The target is an HTH cro/C1-type domain-containing protein.

Target sequence: MVKPTRVTNSIRIIREGAGLTQAELAAQIGVTRQTLIAIEQGKYSPSLELAFQIARVFAVGLDDIFQYPADPSAKERS

Starting antibody Fv, with VH and VL each numbered sequentially: VH: EVQLQQSGPELVKPGASVKISCKASGYVSKKTVFNWVKQSHGKSLEWIGNIKLDSGSTSYNQKFKGKATLTVDKSSTTAYMELRSLTSEDSAVYYCTRGLEGFPGFRYWGQGTTLTVSS VL: DIVMTQSHKFMSTSVGDRVSITCKASQDISNALAWYQQKPGQSPKLLIYSASDRYTGVPDRFTGSGSGTDFTFTISSVQAEDLAVYYCQQEYSEPYTFGGGTKLEIK

Structure prediction before any mutation:
């Protein structure tokens, strides 16, 4: 039922722009540094709760952090 | 890529004013805080003050009140420091830094702007 | 103003040695202390914040310790590129103040 994630994210770019370490962001959102690294690398998406916590740290919206690419198989469905 | 680019060196006469710019590039958070630091020859570093990007709210070291004025332009993510009534005591390298509100340490530093006040 | 004192202006060492630089605050600043490295001709760089936390990209040979008024910055095995002036700085209360700096010379 659950599909592999196609969600991409800009967490590393935003975190580095803010000057935060991976350990600092991980602590802010209550995860391990290794969990944050995996999320930054796009290995899997965070929960909705965690995604909002990340957005709150940087005072941005979810759309500023996460992207869902166009479906490659979104050829016409007539 | 995170960068802070300061305006170039200034050679000015006593009594003049100067305005130093500090442009932040890369992703720039609304919670960005710019700090300004003076480094005189043969002396340590002195904190001048800071300014918050979003609100324009400032805090000054009392030593620099009346000497320095901090402003920010949100649209260009550029901080400014104006120094007035310049004397030879104002000759120094001036740094800007950028960080995030609520997080310690001056994390990113500009390249510095050398100010020489000479008659 | 909180005065930050680095008792040694100069320290001389050799590659591979352990060196410790001290910093004393004129009042209790909890762990609100940072350490910066300034190499010749360069801007300062943050190494340690909150007394003991290494910033991004800082090698693990650099460590900080202490709380309250007495703080120590240690390089466990000095490298040639560590030639710099090291500054402590408090962020406990405004105005934020820096120590006088300790220049590390490598023989």
């Amino acid at each position: 039922m659950v599909k592999p994630t196609r969600v991409t994210n800009s967490i590393r770019i935003i975190r580095e722009g803010a000057g935060l370490t991976q350990a600092e962001l991980a602590a802010q959102i209550g995860v391990t540094r290794q969990t944050l690294i995996a999320i930054e690398q796009g290995k899997y998406s965070p929960s909705l709760e965690l995604a909002f916590q990340i957005a709150r740290v940087f005072a941005v919206g979810l759309d500023d952090i996460f992207q869902y690419p166009a479906d490659p198989s979104a050829k016409e469905r007539s | 890529e995170v960068q802070l680019q300061q305006s170039g060196p200034e050679l000015v006469k006593p009594g003049a004013s100067v305005k130093i710019s500090c442009k932040a590039s890369g992703y720039v958070s609304k919670k960005t805080v710019f700090n300004w630091v003076k480094q005189s020859h043969g002396k340590s570093l002195e904190w001048i003050g800071n300014i918050k990007l979003d609100s324009g709210s400032t805090s000054y070291n009392q030593k620099f009140k009346g000497k320095a004025t901090l402003t920010v332009d949100k649209s260009s993510t550029t901080a400014y420091m104006e120094l007035r009534s310049l004397t030879s005591e104002d000759s120094a390298v001036y740094y800007c830094t950028r960080g995030l509100e609520g997080f310690p340490g001056f994390r990113y530093w500009g390249q510095g702007t050398t100010l020489t006040v000479s008659s | 103003d909180i005065v930050m004192t680095q008792s040694h202006k100069f320290m001389s060492t050799s590659v591979g040695d352990r060196v410790s630089i001290t910093c004393k605050a004129s009042q209790d600043i909890s762990n609100a202390l940072a350490w910066y490295q300034q190499k010749p001709g360069q801007s300062p760089k943050l190494l340690i914040y909150s007394a003991s936390d290494r910033y991004t990209g800082v090698p693990d040979r650099f460590t900080g310790s202490g709380s309250g008024t007495d703080f120590t910055f240690t390089i466990s095995s000095v490298q040639a590129e560590d030639l710099a002036v090291y500054y402590c700085q408090q962020e406990y209360s405004e105005p934020y103040t820096f120590g006088g700096g300790t220049k590390l010379e490598i023989k």

Nothing here is measured experimentally: all structures and effects on binding are computational predictions.

## VH position 106

Were the binder to carry VH F106A, how would it fare relative to the starting design? Likely worse. F106, in CDR-H3, makes no steady target contact, yet the mutant has no reliable docking position. Contacts do not explain this; the ring may support the loop from within.

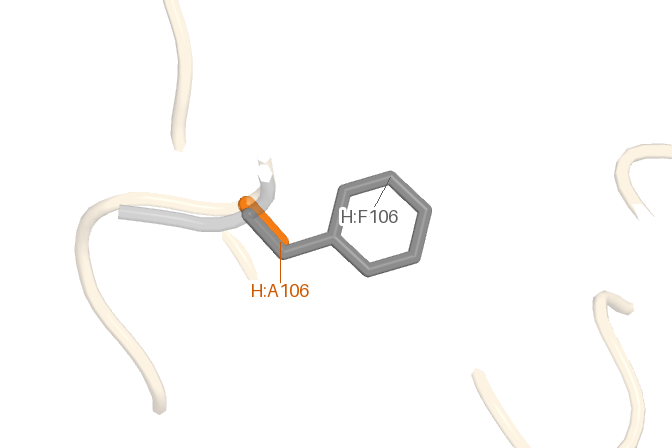
VH F106A, with no target residue near enough to draw; close-ups show old side chains gray, new ones orange and target residues blue. Dashes in these pictures mark polar contacts in a single prediction; the text follows the consensus of the predictions, so the two can differ.

## CDR-H3 and VL

Could VH G99H and Y108W, with VL Y49G and Y55H, weaken the interaction? Yes, the predicted loss is large. VH G99 only grazes target A18, but the tyrosines all make hydrogen bonds: VH Y108 to the target's E16 backbone, VL Y49 to E24, and VL Y55 to the G19 backbone. The mutant cannot be placed confidently, perhaps because all three hydroxyls disappear together.

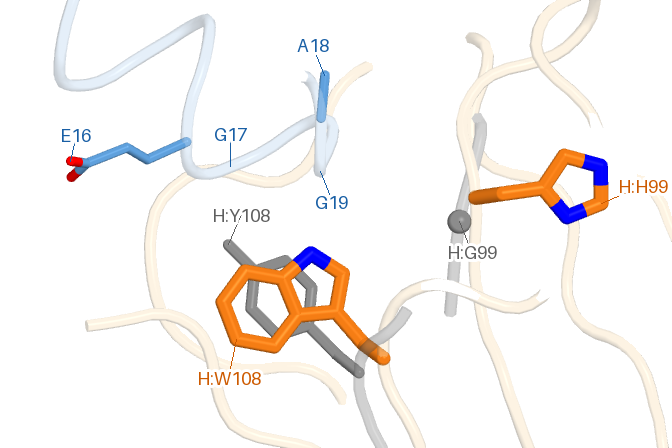
VH Y108W and G99H beside target E16, G17, A18 and G19.

## CDR-H1 and CDR-H3

Do VH Y27M, K31R, R98Y and R107I leave binding better or worse than in the running best? Far worse, by prediction, with no dependable pose. Originally, VH Y27 rests on target I14, while VH K31, R98 and R107 hydrogen-bond to the target backbone at V57, G17 and G19, respectively. R107 also forms a salt bridge with target E24. Isoleucine cannot supply that charge, though any of the four substitutions could contribute.

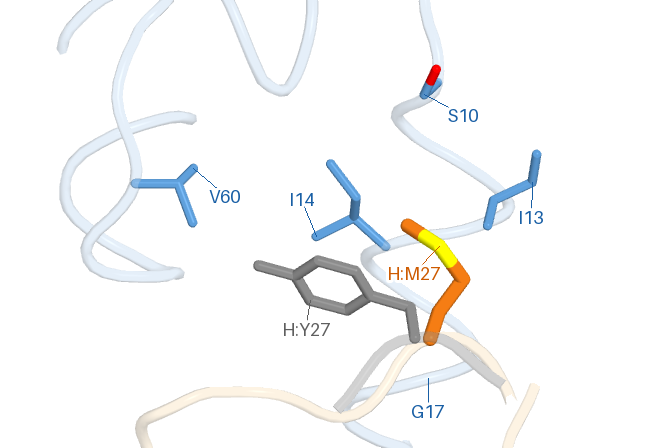
VH Y27M, overlaid on the earlier pose, near target I13, I14 and G17.

## VH position 103

How would you characterise the outcome of VH F103V? Predicted binding is greatly impaired. This CDR-H3 phenylalanine lies against target L20 and Q28, and with valine the docking becomes uncertain. Valine is also hydrophobic, but probably too short to cover the same surface.

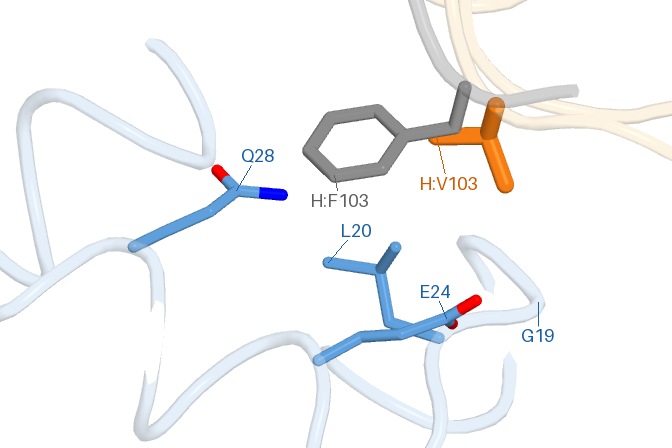
VH F103V beside target L20, E24 and Q28.

## CDR-H3 and CDR-L2

Suppose someone swapped in VH L100I, F103Y and Y108N, plus VL R54K: would that be an upgrade? No, it is a large predicted downgrade, without a trustworthy pose. VH L100 nestles against target A18 and L20, beside the patch covered by VH F103, and VH Y108 covers target E16 and G19. VL R54 has no steady contact. Reshaping three contacting side chains at once may spoil the fit.

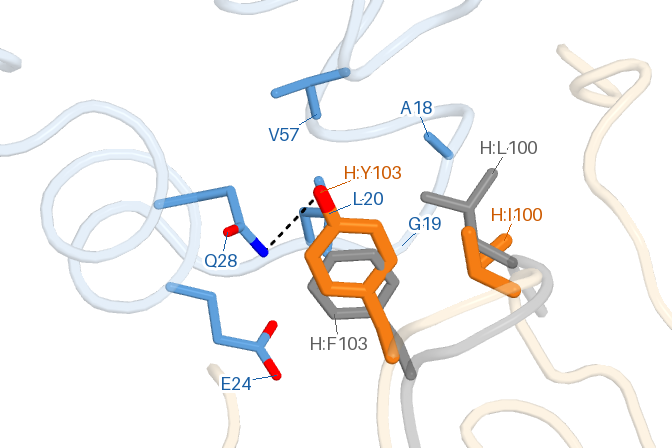
VH F103Y and L100I near target A18, L20 and Q28.

## VH positions 99 and 103

Does VH G99V with F103M improve binding? No, predicted binding is much worse, and no clear pose emerges. Valine adds bulk where glycine skims target A18, while flexible methionine replaces the flat ring on target L20 and Q28. Losing that ring is a plausible cause, given F103V, but is not isolated here.

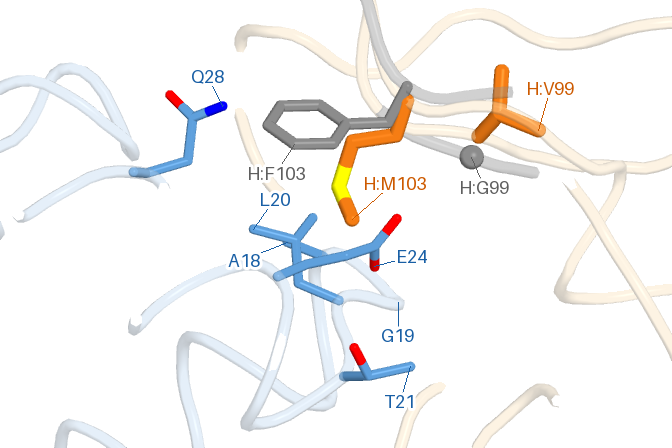
VH F103M and G99V, overlaid on the earlier pose, near target A18, L20 and Q28.

## VH 100 and VL 55

Were the binder to carry VH L100T and VL Y55T, how would it fare? Likely far worse than the running best, with its placement unresolved. Threonine offers less nonpolar surface than leucine to target A18 and L20. In VL, it probably lacks tyrosine's reach to the target's G19 backbone and T21.

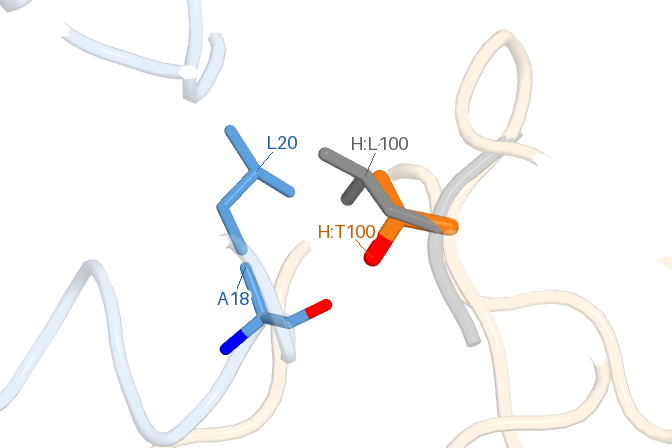
VH L100T, overlaid on the earlier pose, beside target A18 and L20.

## VH position 27

Could VH Y27D weaken the interaction? Yes, it likely does. The CDR-H1 tyrosine leans on target I14, whereas the aspartate mutant has no convincing pose. A short, charged side chain is presumably a poor partner for isoleucine's hydrocarbon surface.

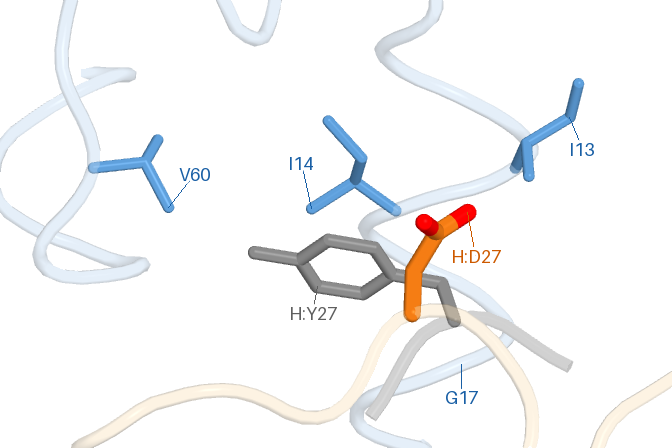
VH Y27D near target I13, I14 and V60.

## VH positions 27 and 108

Do VH Y27S and Y108A leave binding better or worse? Much worse, according to the prediction, and the docking is indeterminate. Both substitutions trade rings for small side chains, which probably cannot maintain the packing on target I14, E16 and G19. Their separate effects are unknown.

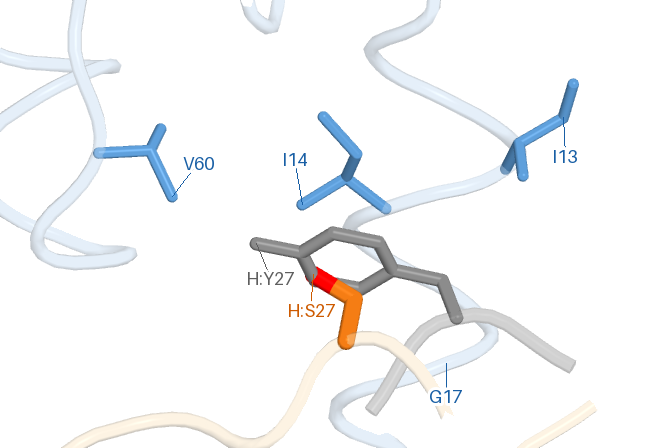
VH Y27S near target I13, I14 and G17.

## Across the VH loops

How would you characterise VH S29N, K52R, D54R and G99Q together? Predicted binding improves, and this mutant becomes the running best. Where S29 only brushes target F58, the longer N29 hydrogen-bonds to its backbone. VH positions 52 and 54 make no steady contact before or after, and Q99, like glycine, only grazes target A18.

Elsewhere, VH K30 gains a hydrogen bond to the target's A59 backbone. VH L100 adds a backbone-to-backbone bond with target A18 and packs against F58. The loops seem to settle more closely, although no single substitution can take the credit.

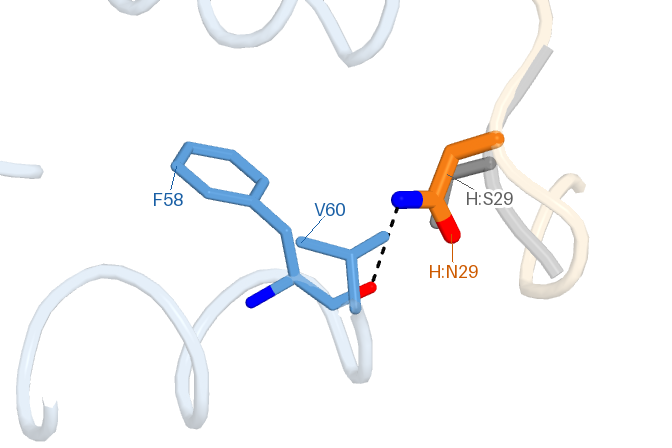
VH S29N beside target F58 and V60.

## VH 27 and CDR-H3

Suppose someone swapped in VH Y27E, Q99F, L100F and F103L: would that be an upgrade? No, a steep downgrade is predicted, with no secure pose. Glutamate brings charge to where Y27 now touches target I13 and I14, echoing Y27D. The other substitutions add bulk near target A18 and remove the ring from target L20 and Q28, so several causes are possible.

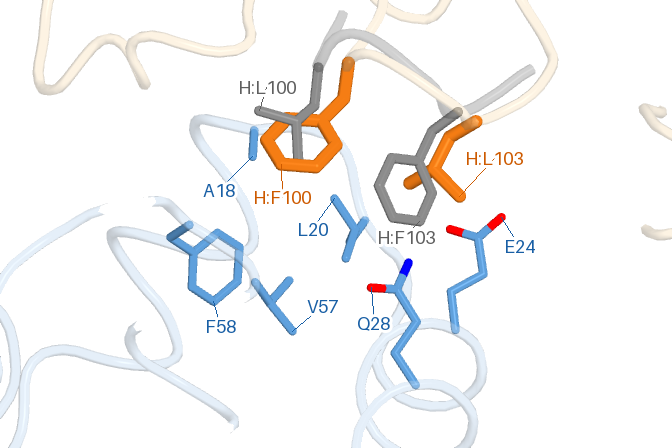
VH L100F and F103L near target A18, L20, Q28 and F58.

## VL position 54

Does VL R54K improve binding? No, it is predicted to be roughly neutral, and the running best keeps arginine. Both side chains are positive and make only glancing contact with target T21. This suggests R54K was not the main problem in the earlier combination containing it.

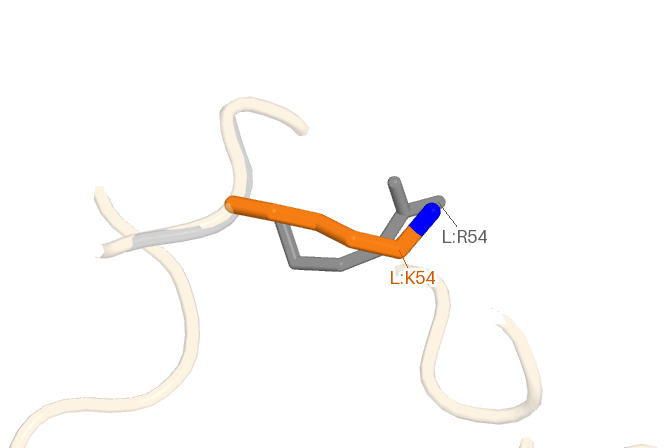
VL R54K, with no target residue near enough to draw.

## CDR-H3 and VL 55–56

Were the binder to carry VH F103Y and R107Y, with VL Y55S and T56A, how would it fare? Likely far worse, with no well-defined pose. VH R107 loses the charge that pairs with target E24, and VL Y55 loses the ring lying on target G19 and T21. VH F103 gains a hydroxyl near target L20 and Q28, while VL T56 has just a faint T21 contact to lose. The mutant cannot separate these effects.

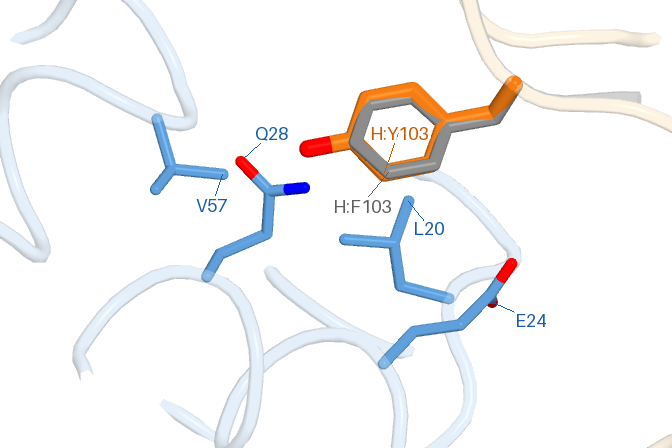
VH F103Y, overlaid on the earlier pose, near target L20, E24 and Q28.

## VH position 100

Could VH L100Y weaken the interaction? Unlikely; it is predicted to strengthen it, and becomes the running best. Tyrosine keeps leucine's packing on target A18, L20 and F58, and gives up the backbone bond to A18 while gaining a hydrogen bond to the V57 backbone. Its ring and hydroxyl appear to suit a nonpolar patch with a polar edge.

VH N29 also switches partners, leaving the target's F58 backbone to bond with those of I14 and A18 and to pack on A18.

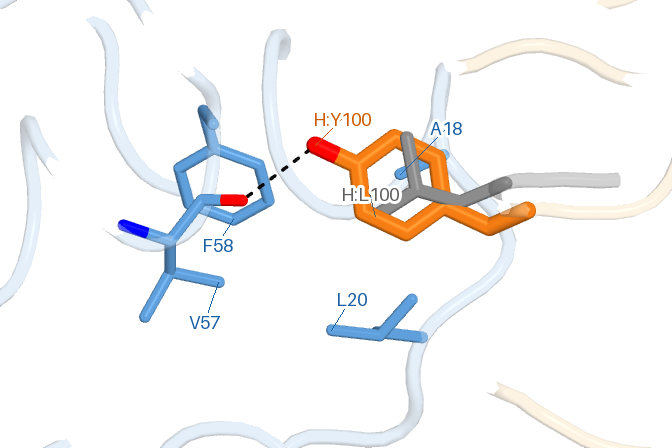
VH L100Y among target A18, L20, V57 and F58.

## VH 29 and VL 49

Do VH N29L and VL Y49R leave binding better or worse? Far worse in the prediction, which finds no reliable pose. Leucine lacks the amide for bonding to the target backbone at I14 and A18. Arginine could in principle pair with target E24, but it replaces a framework tyrosine that already packs and hydrogen-bonds there. Either substitution may be responsible.

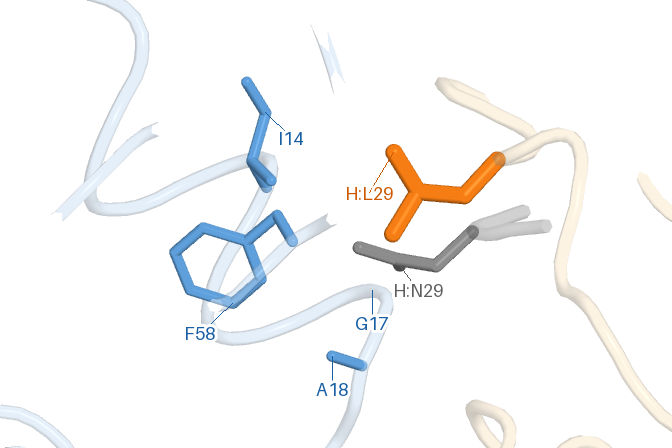
VH N29L near target I14, A18 and F58.

## VH positions 54 and 99

How would you characterise VH R54L with Q99G? Predicted binding improves, so both are carried forward. R54, in CDR-H2, only skims target A59, and leucine makes no steady contact. Q99 by now has no steady contact either, and the restored glycine just brushes target A18. These contacts do not explain the gain.

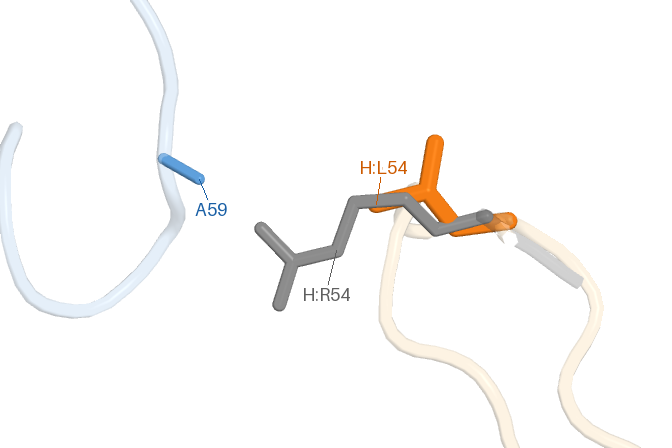
VH R54L near target A59.

## What this target wants

That last mutant is the best overall, with a confidently modelled interface and far better predicted binding than the start. Its net substitutions are VH S29N, K52R, D54L and L100Y.

Final sequence: VH: EVQLQQSGPELVKPGASVKISCKASGYVNKKTVFNWVKQSHGKSLEWIGNIRLLSGSTSYNQKFKGKATLTVDKSSTTAYMELRSLTSEDSAVYYCTRGYEGFPGFRYWGQGTTLTVSS VL: DIVMTQSHKFMSTSVGDRVSITCKASQDISNALAWYQQKPGQSPKLLIYSASDRYTGVPDRFTGSGSGTDFTFTISSVQAEDLAVYYCQQEYSEPYTFGGGTKLEIK

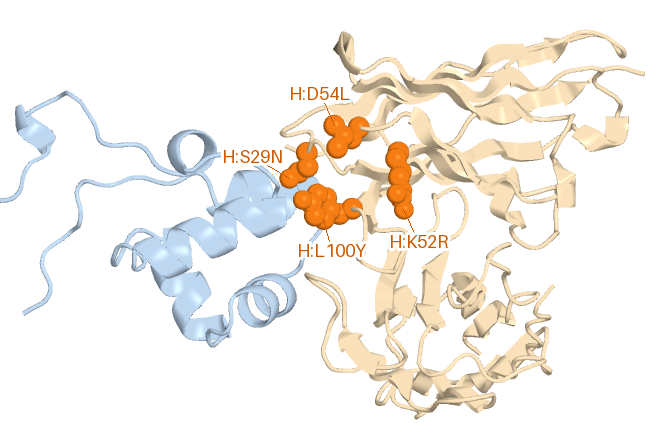
The final complex, with the target pale blue, the binder pale orange and side chains that differ from the start as orange spheres.

The predictions favor aromatic side chains on the target's nonpolar patches: VH Y27 on I13 and I14, VH Y100 on A18, L20 and F58, and VH F103 on L20 and Q28. Single substitutions support these three choices most directly.

They also favor hydrogen-bond donors facing the target backbone, though this evidence comes from contacts and combined substitutions. VH N29 reaches target I14 and A18, VH K30 reaches A59, VH R98 reaches G17, and VH Y108 reaches E16. VH R107 and VL Y55 share target G19, while target E24 takes a positive charge from VH R107 and a hydrogen bond from VL Y49.

The predictions argue against an acidic residue at VH 27, a small one at VH 103, and replacing several contacting side chains at once. They also favor keeping VH F106, even though it has no steady contact with the target.